Client: The target is a putative elongation factor 1-gamma (EF-1-gamma) from Metakinetoplastina, possibly just one domain of it: MSLTLWSGVNTENARTHKLLAAAALANVAVTLKACEYGRENETAEYCRNCSPCGRYPVLQAEEGCVFESNAILRHIARLGRSGGFLYGRTPLEGSQVDMWLDFAATELDAASAQFVHHAFRGEPLPANAMERMHEVLRALEARTFLVGERMTVADVAVAFAL

My starting design is a 72-residue minibinder: MSRRERIREELLERLRRAREAILAFLEARLRRLARSRGDEERARLLMRLVDGHYEEERRFVEEYFRRERERH

This is the structural model for those sequences.
Amino acid sequence: MSLTLWSGVNTENARTHKLLAAAALANVAVTLKACEYGRENETAEYCRNCSPCGRYPVLQAEEGCVFESNAILRHIARLGRSGGFLYGRTPLEGSQVDMWLDFAATELDAASAQFVHHAFRGEPLPANAMERMHEVLRALEARTFLVGERMTVADVAVAFAL
Amino acid sequence: MSRRERIREELLERLRRAREAILAFLEARLRRLARSRGDEERARLLMRLVDGHYEEERRFVEEYFRRERERH
Repeated sequence: MSLTLWSGVNTENARTHKLLAAAALANVAVTLKACEYGRENETAEYCRNCSPCGRYPVLQAEEGCVFESNAILRHIARLGRSGGFLYGRTPLEGSQVDMWLDFAATELDAASAQFVHHAFRGEPLPANAMERMHEVLRALEARTFLVGERMTVADVAVAFAL
Repeated sequence: MSRRERIREELLERLRRAREAILAFLEARLRRLARSRGDEERARLLMRLVDGHYEEERRFVEEYFRRERERH
């Protein structure tokens, strides 16, 4: 019913953008709450009830909170009524959505994080980091479908992870 | 060029190449998914949202480094 997406400000925001995109595709109404880092997210209550590590984004519903952006993505896909089969049409297609979400989180987000840490934290950038990103992009371009013959949140997650 | 300028250029180039690759990927899927009006509309919407995301990230990077330069 009422959904609020808690989102950090003054940072790169691919996770929030992917969730808002999924909500738009699913025709799911979500209210964005812009949050300063270092305030609500550091309270014991927030960590206990919303995000164990005090992070954004978090989706707040009447019945509770969901943390981890790909878990939120799955929830939005399940709520969608007019967005098509965003989580696949069969159990196998659902598992294939899950495999791409896991791939994005472990392979794509990790690679992108190296650039963010280098630029904003001064950490070393691995020698061929740009070339590794291009290898991933080329591998994705060789595939014509991520899951089945329809768009799913797998396409969303991959598109915003780079 | 300075180290900060090199970092800025690397980030902008990464964003540009990712934007091009992802939009090309989605367009190829649009051609295959255009079996219904609803599927086409969703694909076009996703393409617009992805394009907007990369544009906003580009602006964030440029503004971040502009502010860094003004501090010196």

How does it sit?

Consultant: It lays two helices against the target. On the first, I7 and L11 pack by the target's A119, A18 and I22 meet target L162, and F25 and R29 reach the target's loop around T144. On the second, L45, L46 and L49 cover target A21, A24 and L25, while H53 hydrogen-bonds to target H17. All structures and binding changes here are computed predictions, not observations.

Client: The first trial is A18R/A21R/I22V. How does it fare?

Consultant: It is inferior by the score, so the start remains the parent sequence, the best design so far. R18 adds hydrogen bonds to the target backbone at A161 and L162, but the shorter V22 loses target A159, and F25 leaves target L146. The new bonds may not repay the lost packing.

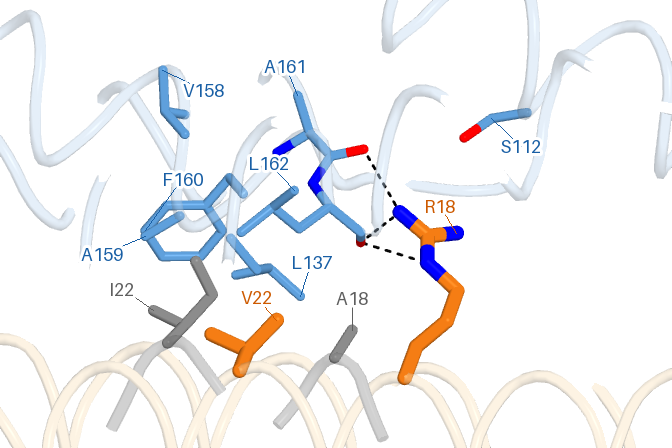
I22V and A18R near target A159, A161 and L162, with old side chains gray, new ones orange and target residues blue. Dashes in these pictures mark polar contacts in a single prediction; the text counts only contacts that most of the models share.

Client: What about F25R/R29Q?

Consultant: This pair is superior by the score and becomes the parent sequence. F25 only packs on target L146. R25 keeps that contact, hydrogen-bonds to the target backbone at L140, R143 and T144, and takes over the salt bridge to target D155 from R29. Q29 still hydrogen-bonds to target T144 and D155. Arginine probably suits a site offering both backbone carbonyls and an acid, though the replacements share the credit.

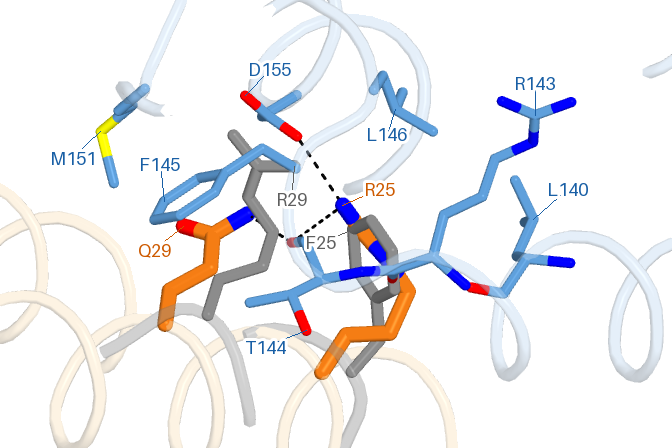
F25R and R29Q with target L140, R143, T144, L146 and D155.

Client: And R42M/H53F?

Consultant: By the score it is far inferior. The binder adopts a different pose. M42 lacks the arginine's hydrogen bond to the backbone of target G83. F53 still packs on target F160 but loses A14 and H17, and its ring cannot form histidine's hydrogen bond.

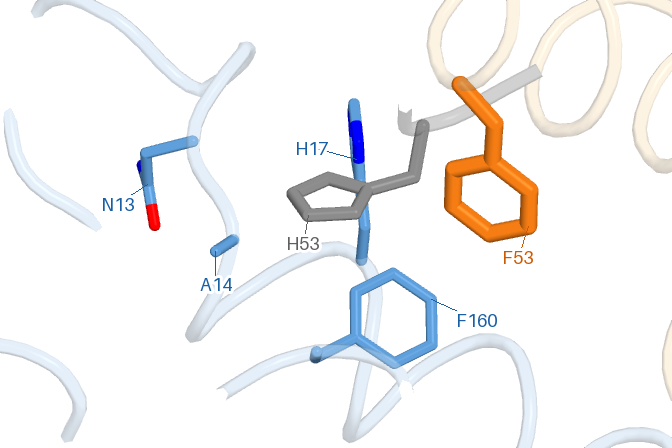
H53F beside target A14, H17 and F160.

Client: How does R32F/Y64F do?

Consultant: It comes out inferior by the score. R32 packs on target F145, which F32 only grazes, so two aromatic rings do not automatically pair. F64 retains the tyrosine's packing on target F120.

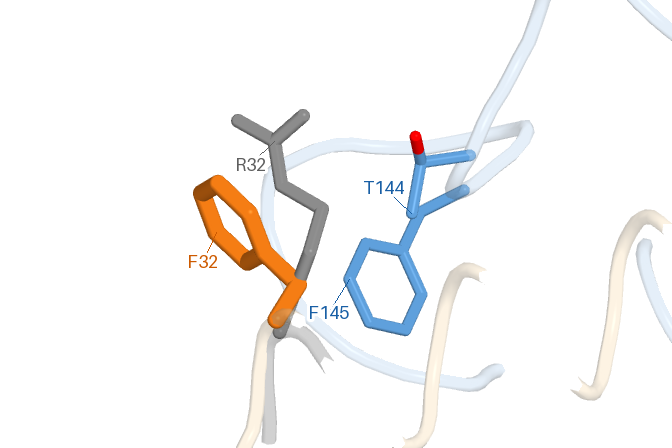
R32F near target T144 and F145.

Client: What happens with D39Q/R42A?

Consultant: The result is far inferior by the score. Neutral Q39 gives up the salt bridge to target R150. A42 packs on target A24 and L25 but cannot hydrogen-bond to G83. Removing the positive charge near target R150 apparently does not compensate.

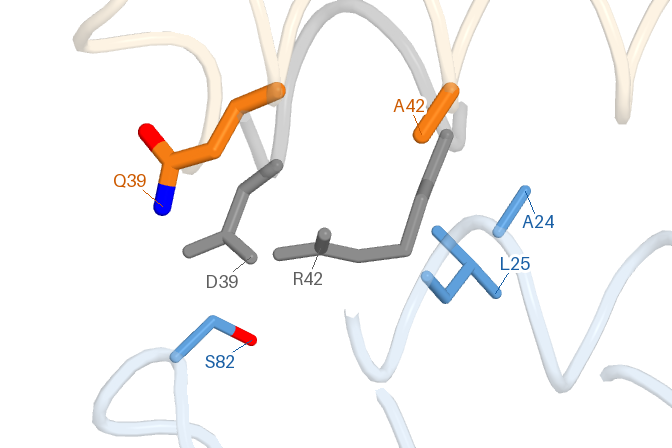
R42A and D39Q near target A24, L25 and S82, with the old binder laid onto the new pose.

Client: And L33M/D39L?

Consultant: That is far inferior by the score. M33 packs on target F145 as leucine does, while L39 trades the salt bridge for a faint brush with target R150. The lost charge pair is a plausible cause, though not an isolated one.

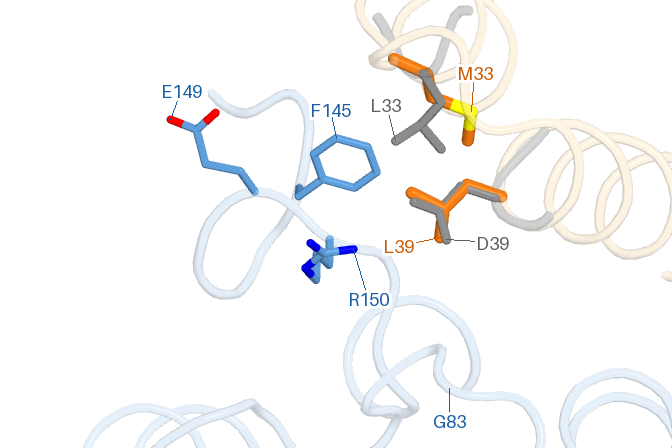
L33M and D39L near target F145, E149 and R150.

Client: What does R14Y/Y64F give?

Consultant: A design inferior by the score. Y14 keeps target M133 and exchanges F115 for S112 and L162, while F64 stays on target F120. Binder Y54 also loses its hydrogen bond to the backbone of target L162, so the rigid ring at 14 may disturb its surroundings.

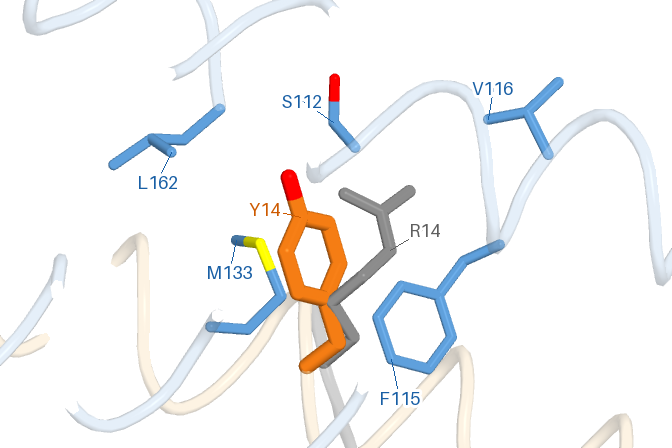
R14Y among target S112, F115, M133 and L162.

Client: How about A21P/L33I?

Consultant: By the score, far inferior. No reliable pose emerges. In the parent sequence, A21 packs on target L137 and L33 on target F145. Proline lacks the backbone NH that a helix needs, so it may distort the first helix.

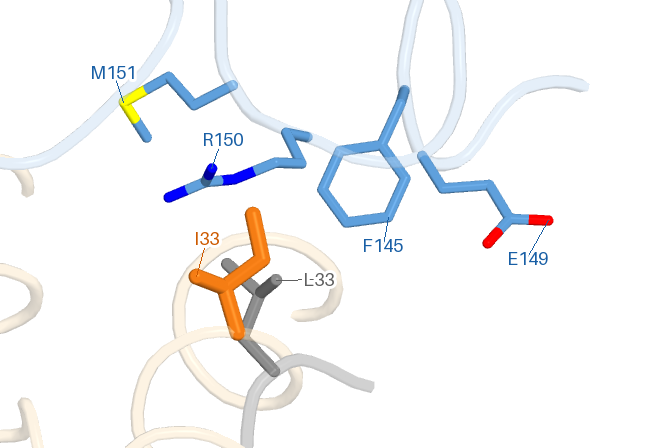
L33I near target F145 and R150, with the variant laid onto the earlier design's pose.

Client: Next is R4K/L49S/Y64W.

Consultant: This trio is far inferior by the score. The pose shifts, and K4 loses the arginine's hydrogen bond to the backbone of target A119. Small, polar S49 gives up leucine's packing on target A21, and bulky W64 only skims target F120. Any of these losses could matter.

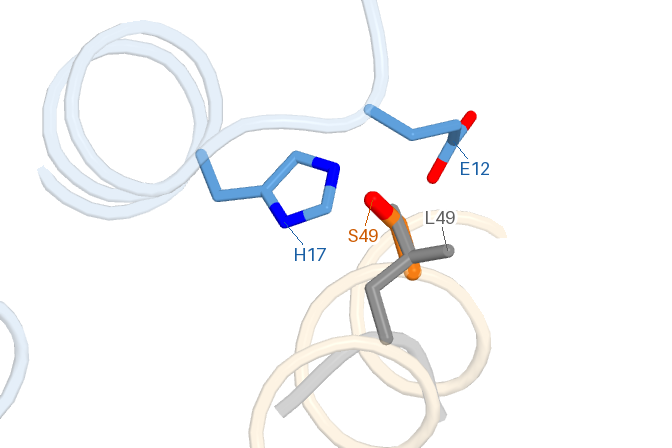
L49S near target E12 and H17, with the old binder laid onto the new pose.

Client: What of R25P/Q29I/L33H?

Consultant: It ranks as far inferior by the score. The model cannot place it with confidence. Proline and isoleucine lack the groups with which R25 and Q29 bond to target T144 and D155, and H33 puts a polar ring where leucine meets target F145. The proline may also bend the helix.

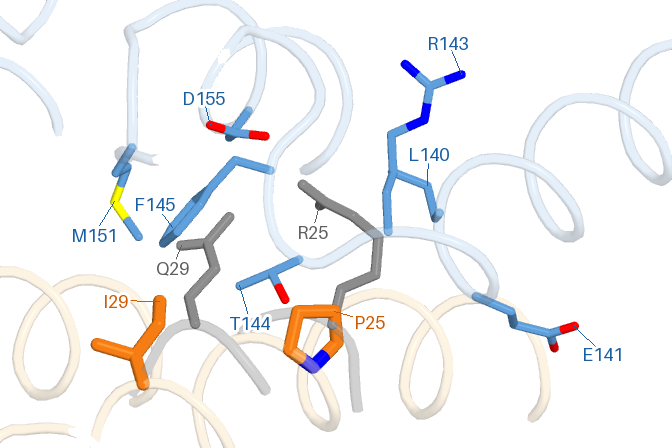
R25P and Q29I by target T144, F145 and D155.

Client: And R25F/Q29I/Y54F?

Consultant: It is far inferior by the score. F25 packs on target R143 and L146, and I29 on target F145 and D155, but their predecessors' hydrogen bonds and salt bridge are gone. F54 likewise keeps its packing while losing the bonds to the target backbone at A159 and L162. Hydrophobic contact alone seems a poor substitute along the target's loop.

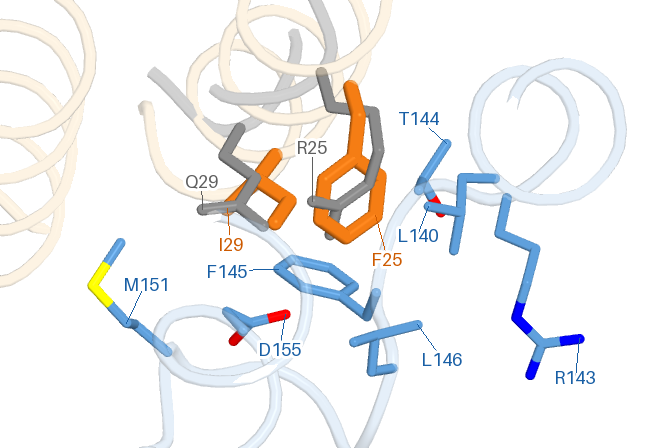
R25F and Q29I with target R143, F145, L146 and D155.

Client: Where does R3I/L45S land?

Consultant: It is inferior by the score. I3 packs on target P124, whereas R3 hardly reaches the target at H118. S45, however, loses leucine's hold on target A24 and L25, and the pose shifts. Serine is probably too small and polar for that patch.

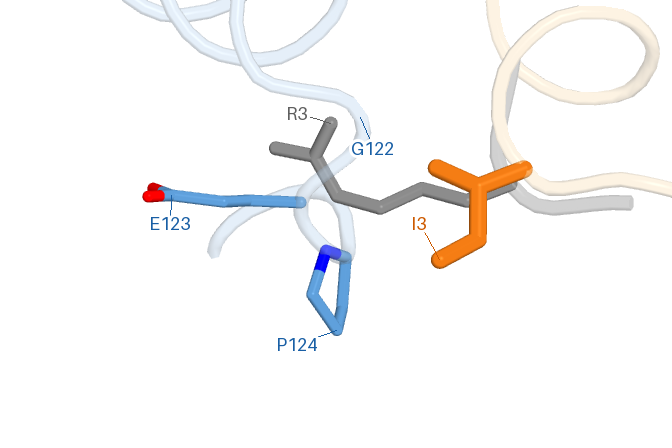
R3I near target G122, E123 and P124, with the old binder laid onto the new pose.

Client: What about R14Y/Y54F?

Consultant: The combination is far inferior by the score. Y14 leaves target F115 and lies on M133 and L137, and F54 has no hydroxyl to bond to the target backbone. The salt bridge from binder D39 to target R150 also disappears, suggesting effects beyond the replaced residues.

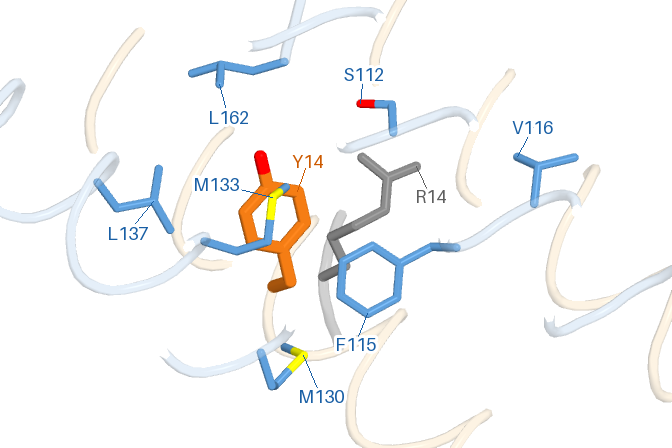
R14Y near target F115, M133 and L137.

Client: And R17I/D39E/Y54F?

Consultant: It is about level by the score, and the parent sequence stays. I17 packs on target M130 and H134 instead of M133, and E39 preserves the salt bridge to target R150. F54 again loses its hydrogen bonds, so they appear dispensable here, unless the other replacements offset the loss.

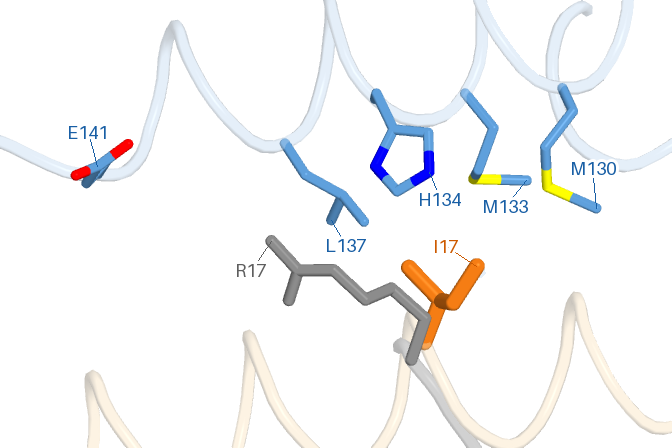
R17I beside target M130, M133 and H134.

Client: How does R17L/A28R/R42K fare?

Consultant: Superior by the score, it becomes the new parent sequence. L17 packs on target H134 rather than M133. A28 scarcely meets target T144, whereas the longer R28 hydrogen-bonds to the target backbone at E141 and R143, as R25 gives up its bonds to L140 and R143. K42 stays on target L25 and loses the G83 bond, but its charge is no longer close to target R150. No one replacement can be credited.

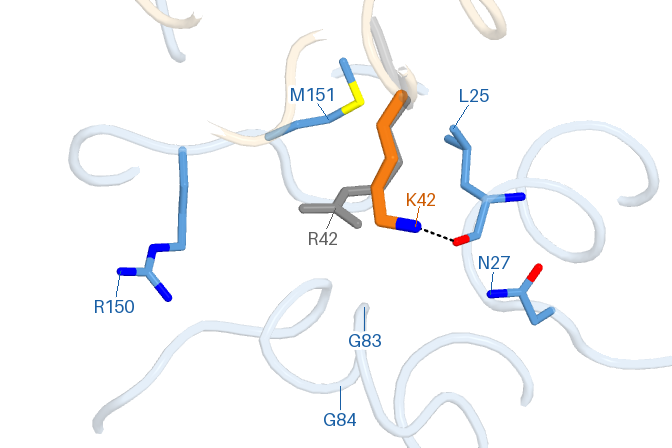
R42K near target L25, G83 and R150.

Client: What does D39E/V61A do?

Consultant: It proves far inferior by the score. There is no dependable pose, although neither D39 nor V61 steadily touches the target in this parent sequence. The contacts do not explain the result.

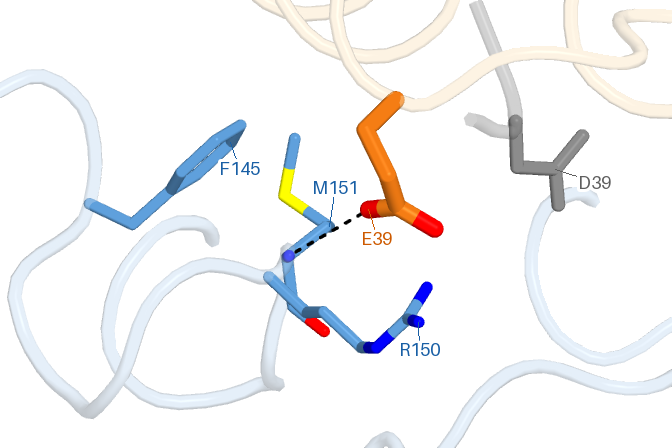
D39E near target F145, R150 and M151.

Client: And R14Q/R25E/L45F?

Consultant: By the score, this is far inferior. The placement is too uncertain to read new contacts. E25 would put an acid where arginine pairs with target D155, probably causing repulsion. Q14 also shortens a side chain that reaches target F115 and L162, and F45 adds bulk by target A24 and L25.

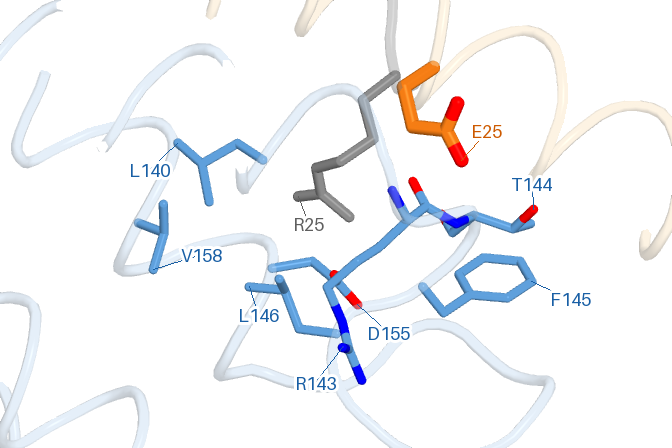
R25E near target T144, L146 and D155.

Client: What about R28A/K42R/E57Q?

Consultant: It roughly ties by the score, leaving the parent sequence in place. A28 loses the arginine's backbone bonds, but R25 regains its bond to target R143, which may compensate. R42 packs on target L25 like lysine and brings its charge near target R150. Position 57 stays at the fringe. So neither R28 nor K42 looks essential.

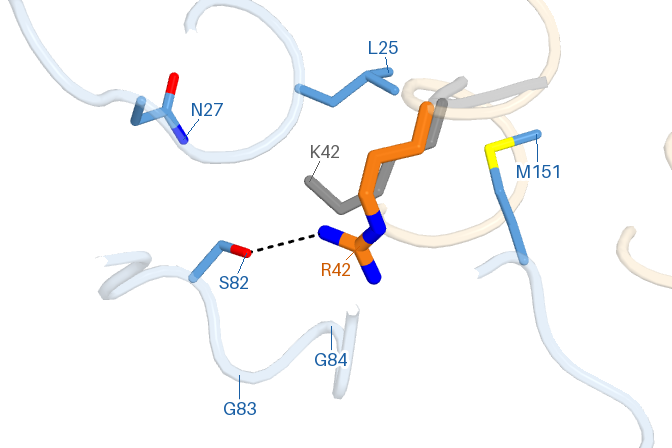
K42R near target L25 and G83.

Client: Which design is best overall?

Consultant: The one carrying F25R/R29Q and R17L/A28R/R42K. It is far superior to the start by the score and has a confidently predicted interface: MSRRERIREELLERLRLAREAILARLERQLRRLARSRGDEEKARLLMRLVDGHYEEERRFVEEYFRRERERH

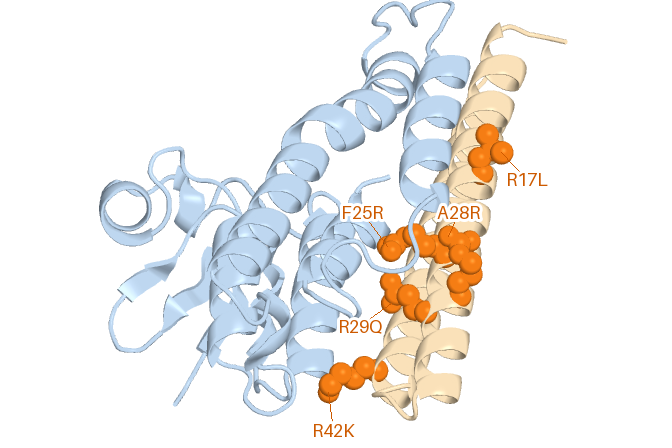
The final complex, with the target pale blue, the binder pale orange and side chains that differ from the start as orange spheres.

Client: What does this target want from a binder?

Consultant: The predictions favor hydrogen-bonding side chains along the target's loop around T144: arginine at binder position 25 to pair with target D155, and glutamine at 29 beside it. Elsewhere they favor keeping the hydrophobic packing, with binder I7 and L11 by target A119, I22 on target A159, and L45, L46 and L49 over target A21, A24 and L25. Binder R14 is best kept against target F115 and M133, and H53 bonded to target H17. There appears to be more freedom at 17, where leucine or isoleucine packs on target H134, at 28, and between lysine and arginine at 42.

The predictions disfavor designs with proline in the first helix, an acid or hydrophobic residue at 25, tyrosine at 14, serine at 45 or 49, or an uncharged residue at 39 or 42. Since every trial combines replacements, these preferences for single positions remain inferences.